User: How can a small helical binder grip a surface where charged side chains sit beside aromatic and aliphatic ones, and every polar contact competes with water? My target is the sensory transduction protein LytR from Eubacteriales, possibly just one domain of it.

Target: MRKLAVQINNNYAFINPQNIILITRKDRKSVIYSVSKTYSVNESLGRLEQLLDNVSFFRCHKGYIVNVEMVAEFTPYGNKTYLVTLMNTNETALITIDKAKEFRQKYCLE

Starting minibinder: MTLRERIEAAADRVERGDLEGAPAVVARLVREAADLVDGDPGSEEANDLFDRALDVFPELQRRKRAQQ

Backbone model:
């Protein structure tokens, strides 16, 4: 699998996408949570979405990209939103009702 | 109240540990901020509000876990 090249301050880092669990926004940066490390990178969520393959990664919310294989559960969170729990981390994400329907259609046996 | 004032009020509520009903409030505020970004993606204020609202969500989750 090809590495994800990202910019951290003035340097480049190279990340194995298979180790990525989820990506979110914080303080004008994107934060990549991987199995063993967290990266704060200059690229936007939109740019990272373009760079990552769209079979393994899903933009579940305007503020979140998740690794599909790490998704464990959707639970109600109110206001047309579910909480996303992920394997091997305490970090969570949000998914809109419409994106949850899309997720089920694309990735689930129904 | 402005969206910023509502987001800061939600952040203060979470910081105080007043978590009952907070998920629905936070989910609504994140949605409203995301809608502002959709309407004007280059707006510094809209993006600041979105980042701020998104910061409240993980803090709420951390505090809920601490309360068991």
């Amino acid at each position: 699998m090809r590495k994800l090249a990202v910019q951290i301050n003035n340097n480049y880092a190279f990340i194995n996408p298979q180790n990525i669990i989820l990506i979110t926004r914080k303080d004008r940066k994107s934060v990549i949570y991987s199995v063993s490390k967290t990266y704060s990178v200059n690229e936007s969520l939109g740019r990272l979405e373009q760079l990552l393959d769209n079979v393994s990664f899903f933009r579940c919310h305007k503020g979140y990209i998740v690794n599909v294989e790490m998704v464990a559960e959707f639970t109600p969170y109110g206001n047309k939103t579910y909480l996303v729990t992920l394997m091997n981390t305490n970090e969570t994400a949000l998914i809109t009702i419409d994106k949850a329907k899309e997720f089920r259609q694309k990735y689930c046996l129904e | 109240m402005t969206l910023r004032e509502r987001i800061e009020a939600a952040a203060d509520r979470v910081e105080r540990g007043d978590l009952e009903g907070a998920p629905a409030v936070v989910a609504r505020l994140v949605r409203e901020a995301a809608d502002l970004v959709d309407g004007d993606p280059g707006s510094e204020e809209a993006n600041d509000l979105f980042d701020r609202a998104l910061d409240v969500f993980p803090e709420l989750q951390r505090r809920k876990r601490a309360q068991q």

Expert: It has to match both shape and charge. All the structures and outcomes here are computed, not measured. Each swap is in the binder, and each mutant is compared with the reference, the best design so far.

User: Should I prioritize phenylalanine 50 to aspartate? This helix 3 ring rests against target Arg25 and Lys62.

Expert: No, predicted binding falls sharply, and no reliable pose emerges. Aspartate suits those charges on paper, but probably cannot replace a ring lying along their hydrocarbon stems.

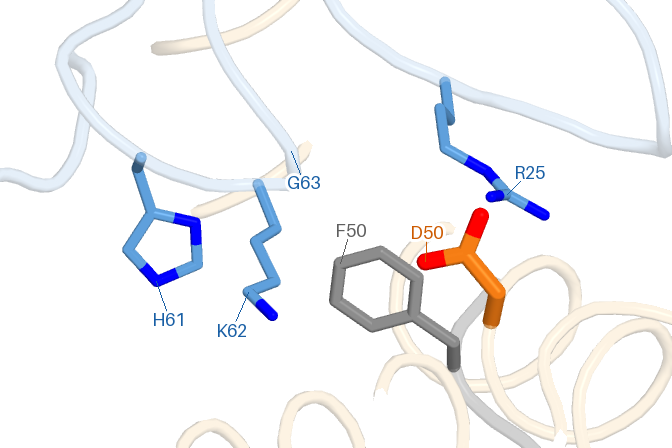
Phenylalanine 50 to aspartate, overlaid on the reference pose near target Arg25 and Lys62, with the old side chain gray, the new orange and target residues blue. Dashes in these pictures mark polar contacts in a single prediction; the text counts only contacts that most of the models share.

User: My colleague expects poorer binding from proline 23 to leucine, aspartate 48 to glutamate and arginine 65 to lysine together. The originals respectively touch target Tyr77, pair with Arg28 and hydrogen-bond to Asn90's backbone. Do you agree?

Expert: Yes, predicted binding is far poorer. The model cannot place this mutant confidently, and no single swap can be blamed.

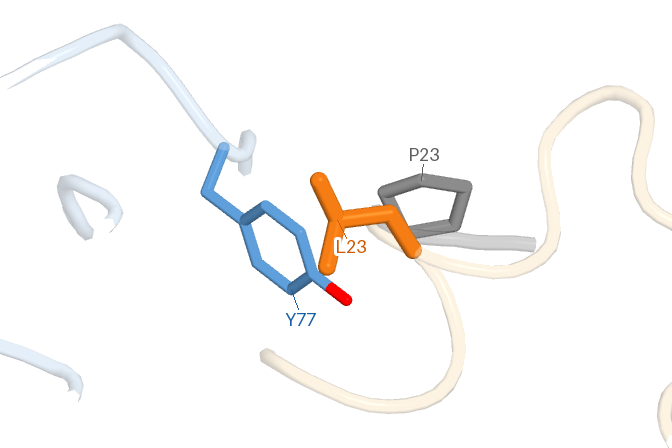
Proline 23 to leucine, overlaid on the reference pose beside target Tyr77.

User: Would valine 30 to alanine be a step backward? In helix 2, it only grazes target His61 and Leu94.

Expert: Yes, a large one in the prediction, leaving no dependable pose. Such light contacts hardly explain that; perhaps valine's bulk supports the binder's own helix packing.

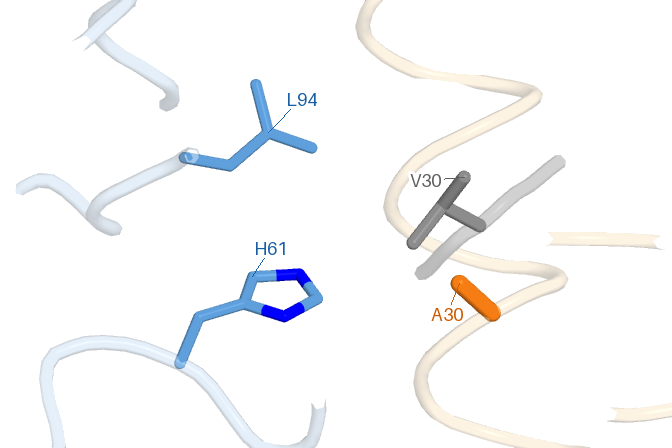
Valine 30 to alanine near target His61 and Leu94.

User: Is binding likely to be reinforced by alanine 27 to phenylalanine, arginine 31 to leucine and asparagine 47 to tryptophan? Ala27 meets target Tyr77 and Thr81, while the others hydrogen-bond to target Asn79's backbone and Arg25, respectively.

Expert: No, it is predicted to be badly undermined, with no settled pose. Large rings may crowd the interface, and both polar side chains are gone.

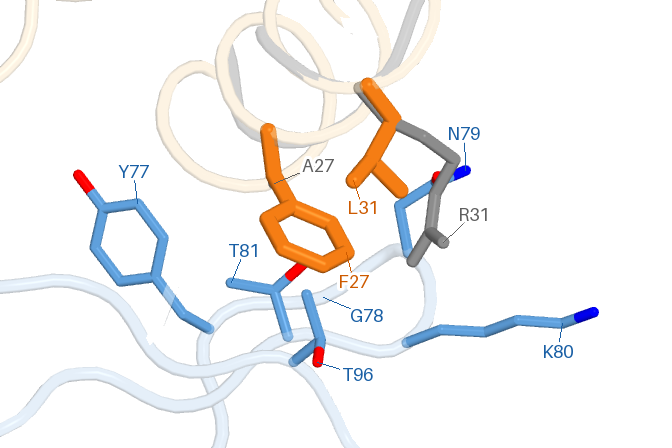
Alanine 27 to phenylalanine and arginine 31 to leucine, overlaid on the reference pose near target Tyr77, Asn79 and Thr81.

User: Will proline 23 to histidine, aspartate 55 to glutamate and arginine 65 to lysine bind worse? Pro23 touches target Tyr77, Asp55 pairs with target Lys26 near Asp27, and Arg65 bonds to target Asn90.

Expert: Yes, much worse by prediction. His23 and Lys65 keep those partners, but Glu55 loses the salt bridge while staying near the target's negative Asp27. That may contribute, though it is not isolated.

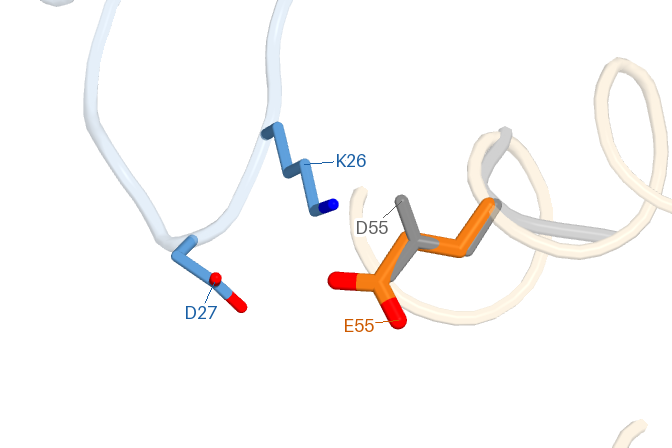
Aspartate 55 to glutamate beside target Lys26 and Asp27.

User: Should I prioritize aspartate 48 to phenylalanine, leucine 54 to alanine and phenylalanine 57 to leucine? Asp48 pairs with target Arg28, Leu54 contacts target Arg25 and Tyr64, and Phe57 covers a target patch including Tyr64, Tyr77, Leu83 and Leu94.

Expert: No, expected binding drops steeply, and the placement is uncertain. Shrinking two hydrophobic side chains while removing a salt bridge plausibly leaves too little grip.

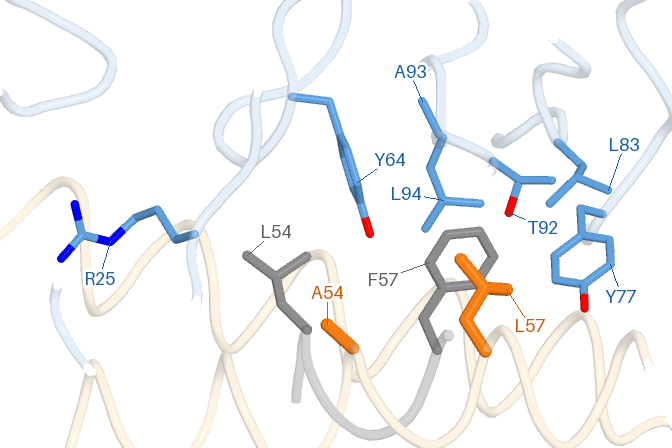
Phenylalanine 57 to leucine and leucine 54 to alanine near target Tyr64, Tyr77, Leu83 and Leu94.

User: My colleague thinks asparagine 47 to glutamate weakens binding. The helix 3 amide hydrogen-bonds to target Arg25. Your opinion?

Expert: The prediction agrees: far weaker, without a trustworthy pose. Binder Asp51 already pairs with that arginine, so another acid may mostly repel its neighbours.

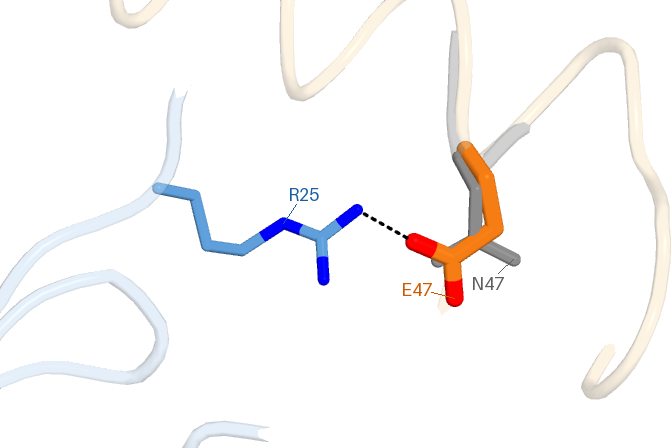
Asparagine 47 to glutamate beside target Arg25.

User: Would alanine 34 to glutamate be a step backward? It sits in helix 2 against target Lys62.

Expert: No, a predicted step forward, and this becomes the reference. Glu34 still lies against Lys62, while binder Ala24's backbone gains a hydrogen bond to target Asn79. A longer polar side chain may fit better, though the contacts give no clear explanation.

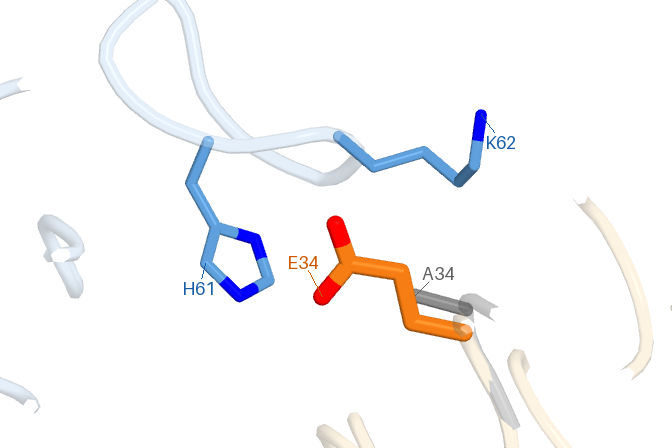
Alanine 34 to glutamate near target His61 and Lys62.

User: Are glutamate 15 to arginine, arginine 31 to phenylalanine and asparagine 47 to aspartate likely to reinforce binding? Glu15 has no lasting target contact, Arg31 touches target Asn79, and Asn47 contacts target Arg25 and Arg28.

Expert: No, modelled binding suffers greatly. Arg15 stays unengaged, Phe31 touches Asn79, and Asp47 forms a salt bridge with Arg25. However, binder Asp48 loses its bridge to target Arg28, perhaps offsetting that gain.

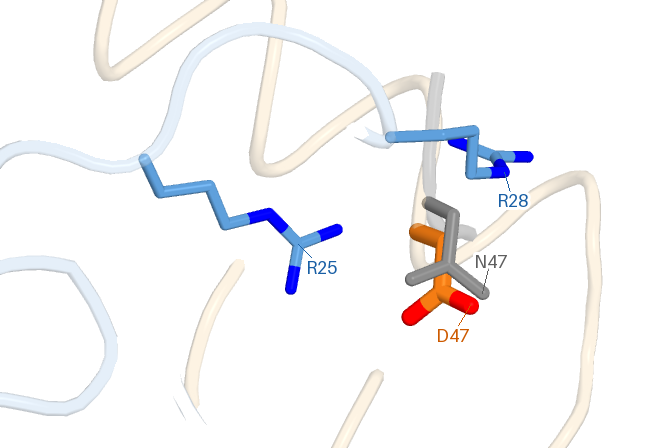
Asparagine 47 to aspartate near target Arg25 and Arg28.

User: Will asparagine 47 to aspartate alone, replacing the amide that bonds to target Arg25, bind worse?

Expert: Yes, far worse in the model. Asp47 only brushes Arg25. Since glutamate also fares badly, this position seems to prefer a neutral amide to an acid.

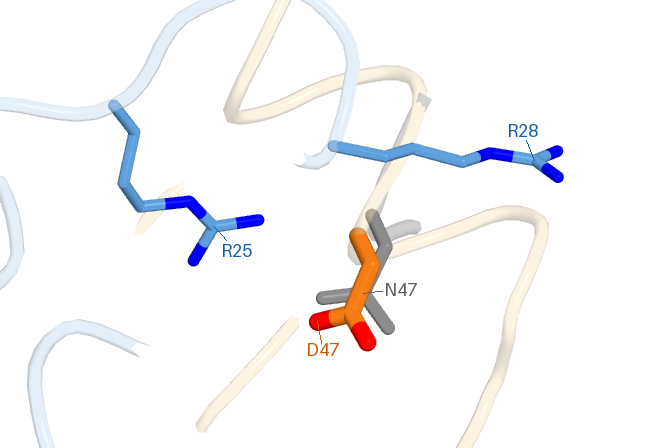
The lone asparagine 47 to aspartate swap near target Arg25 and Arg28.

User: Should I prioritize proline 23 to aspartate, valine 30 to isoleucine and proline 58 to arginine? Pro23 touches target Tyr77, Val30 skims target His61 and Leu94, and Pro58 has no persistent partner.

Expert: Yes, predicted binding rises greatly, making this the reference. Asp23 adds a hydrogen bond to Tyr77, and Ile30 keeps the light contacts. Arg58 hydrogen-bonds to target Thr24 and Arg25's backbone, despite the positive Lys26 nearby. Replacing prolines may also steady the helices, but the swaps share the credit.

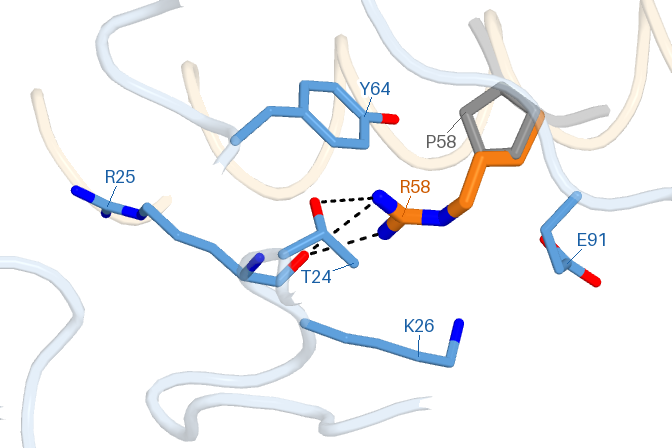
Proline 58 to arginine near target Thr24, Arg25 and Lys26.

User: My colleague expects glutamate 34 to glutamine to bind more poorly. Glu34 now hydrogen-bonds to target His61 and lies against Lys62. Is that so?

Expert: No, predicted binding is comparable, so the reference stays. Gln34 keeps only the Lys62 contact, suggesting that length matters more than charge.

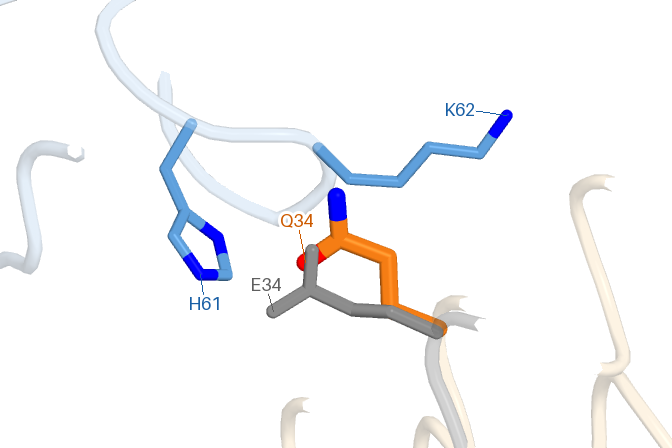
Glutamate 34 to glutamine near target His61 and Lys62.

User: Would alanine 27 to proline, phenylalanine 50 to glycine and leucine 54 to alanine set us back? Ala27 touches target Tyr77, Phe50 nestles among target Arg25, His61, Lys62 and Gly63, and Leu54 lightly contacts that area.

Expert: Yes, computed binding worsens greatly. Pro27 touches target Tyr77 and Gly78, but Gly50 and Ala54 lose hold. The swaps probably leave a hollow, and proline and glycine can destabilize helices.

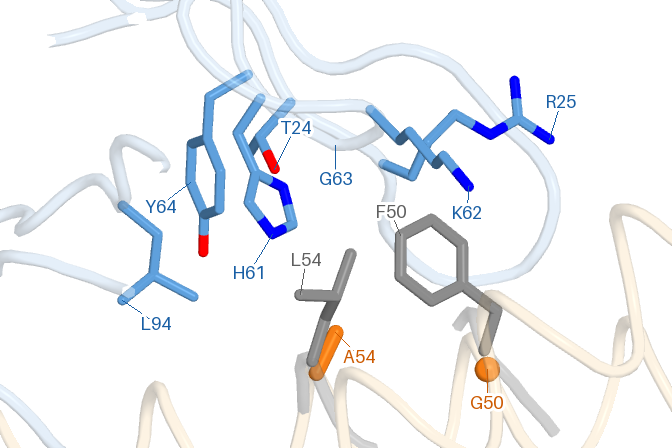
Phenylalanine 50 to glycine and leucine 54 to alanine near target Arg25, His61, Lys62 and Tyr64.

User: Is aspartate 23 to arginine likely to reinforce binding? Asp23 touches and hydrogen-bonds to target Tyr77.

Expert: No, predicted binding is left about as is. Arg23 keeps contact with Tyr77 and bonds to target Pro76's backbone, so either charge seems acceptable.

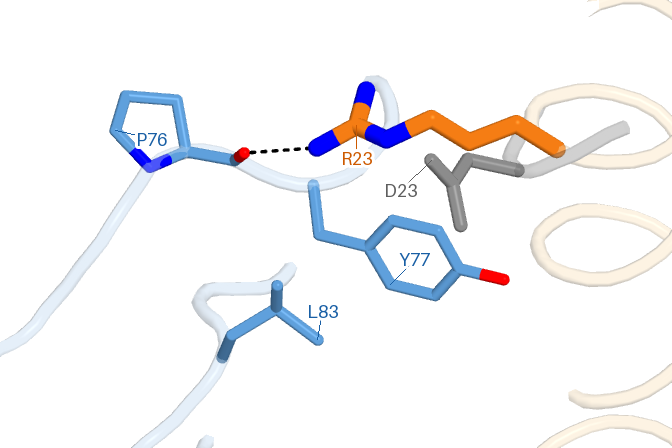
Aspartate 23 to arginine beside target Pro76 and Tyr77.

User: Will glutamine 61 to arginine bind worse? In helix 3, Gln61 bonds to target Tyr77 and rests on Leu83.

Expert: No, about equally by prediction. Arg61 retains only the Leu83 contact, so the hydrogen bond looks dispensable.

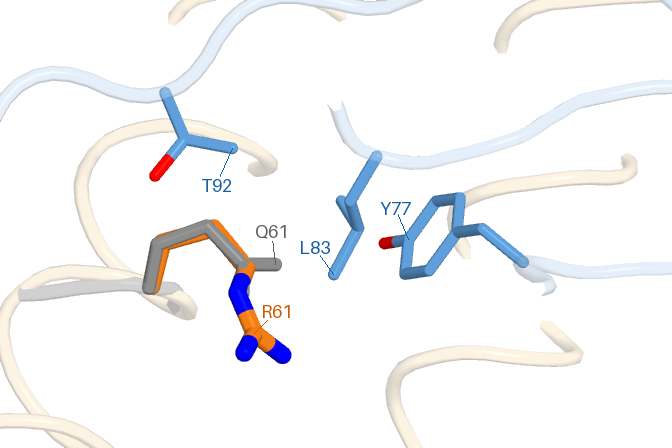
Glutamine 61 to arginine near target Tyr77 and Leu83.

User: Should I prioritize glutamate 44 to alanine? Glu44 forms a salt bridge with target Arg28.

Expert: No particular reason; expected binding is about unchanged. Ala44 scarcely reaches Arg28, but binder Asp48 still pairs with it, which may suffice.

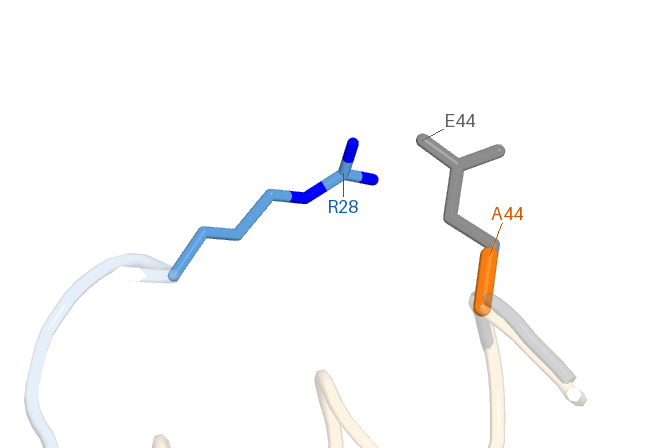
Glutamate 44 to alanine beside target Arg28.

User: My colleague thinks arginine 31 to aspartate weakens binding. Arg31 now just brushes target Asn79 and Lys80. Do you agree?

Expert: No, modelled binding is comparable. Asp31 gains a salt bridge with Lys80, but giving up water may cancel the benefit. The reference is unchanged.

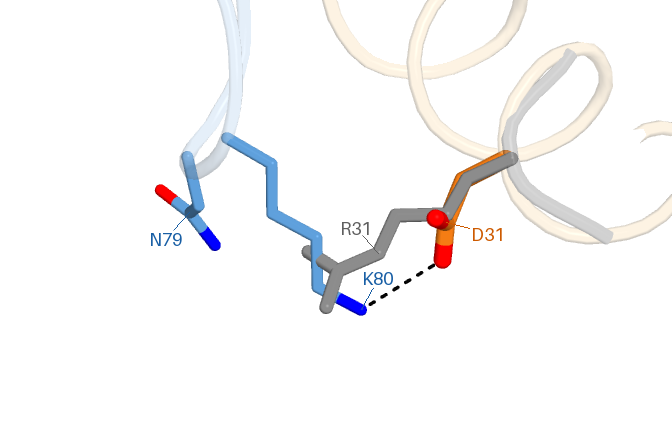
Arginine 31 to aspartate near target Asn79 and Lys80.

User: Would isoleucine 30 to threonine, aspartate 55 to tyrosine and arginine 58 to leucine be a step backward? Ile30 grazes target His61 and Leu94, Asp55 pairs with target Lys26, and Arg58 bonds to target Thr24 and Arg25.

Expert: Yes, a large predicted one. Thr30 skims target Leu94, Tyr55 finds no stable partner, and Leu58 only brushes target Tyr33 and Glu91. The lost polar contacts are a plausible cause.

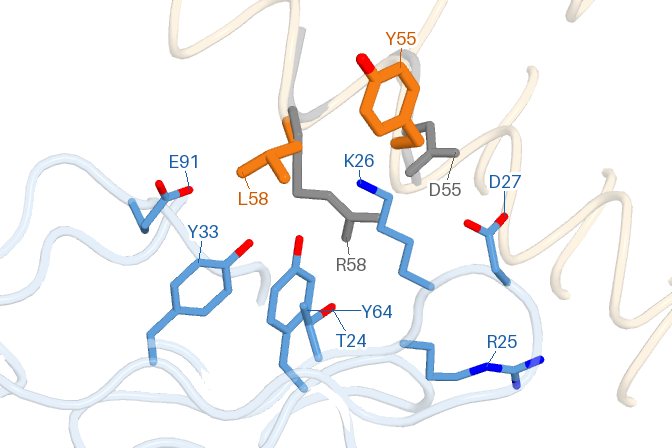
Arginine 58 to leucine and aspartate 55 to tyrosine near target Thr24, Arg25 and Lys26.

User: Are leucine 54 to isoleucine, glutamine 61 to isoleucine and arginine 65 to isoleucine likely to reinforce binding? Leu54 lightly touches target Tyr64 and its surroundings, Gln61 contacts target Tyr77 and Leu83, and Arg65 bonds to target Asn90.

Expert: No, predicted binding is strongly undermined. The isoleucines respectively meet target Tyr64, Leu83 with Thr92, and Asn90, but the hydrogen bonds to Tyr77 and Asn90 disappear. Branching near the backbone may also strain helix 3.

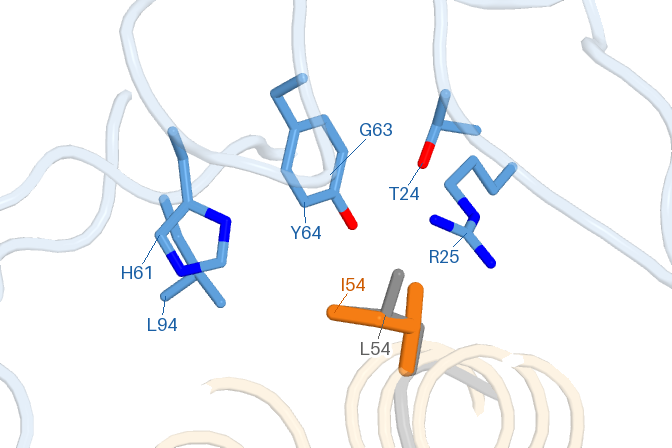
Leucine 54 to isoleucine near target Arg25, Tyr64 and Leu94.

User: Which design comes out best, and what does this target want?

Expert: The best carries proline 23 to aspartate, valine 30 to isoleucine, alanine 34 to glutamate and proline 58 to arginine. It is predicted to bind far better than the start, with a confidently modelled interface.

Final binder: MTLRERIEAAADRVERGDLEGADAVVARLIREAEDLVDGDPGSEEANDLFDRALDVFRELQRRKRAQQ

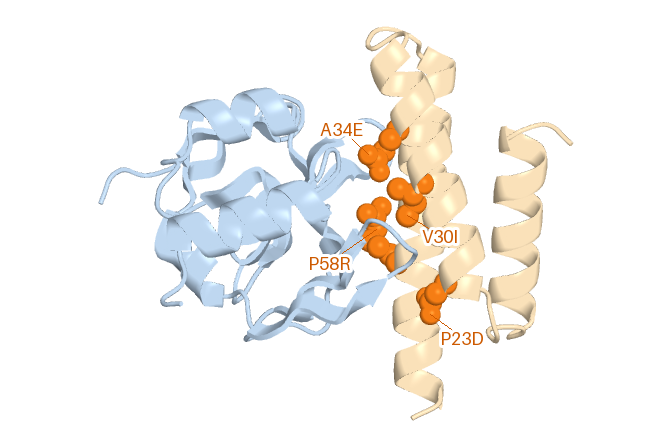
The final complex, with the target pale blue, the binder pale orange and side chains that differ from the start as orange spheres.

The predictions favor helices 2 and 3 presenting hydrophobic bulk surrounded by polar groups. On the binder, they favor Phe50 against target Arg25 and Lys62, neutral Asn47 at target Arg25, a branched hydrophobic residue at 30 and a long polar one at 34.

With less direct evidence, they support keeping Leu54, Phe57 on the target's Tyr77, Leu83 and Leu94 patch, and Arg58 by target Thr24. Binder acids at 38, 48, 51 and 55 match target Lys62, Arg28, Arg25 and Lys26, respectively.

Binder positions 23, 31, 44 and 61 tolerate some change. The predictions argue against acids at 47 or 50, alanine at 30, and combinations that shrink the central hydrophobic residues or replace the surrounding polar ones with greasy side chains.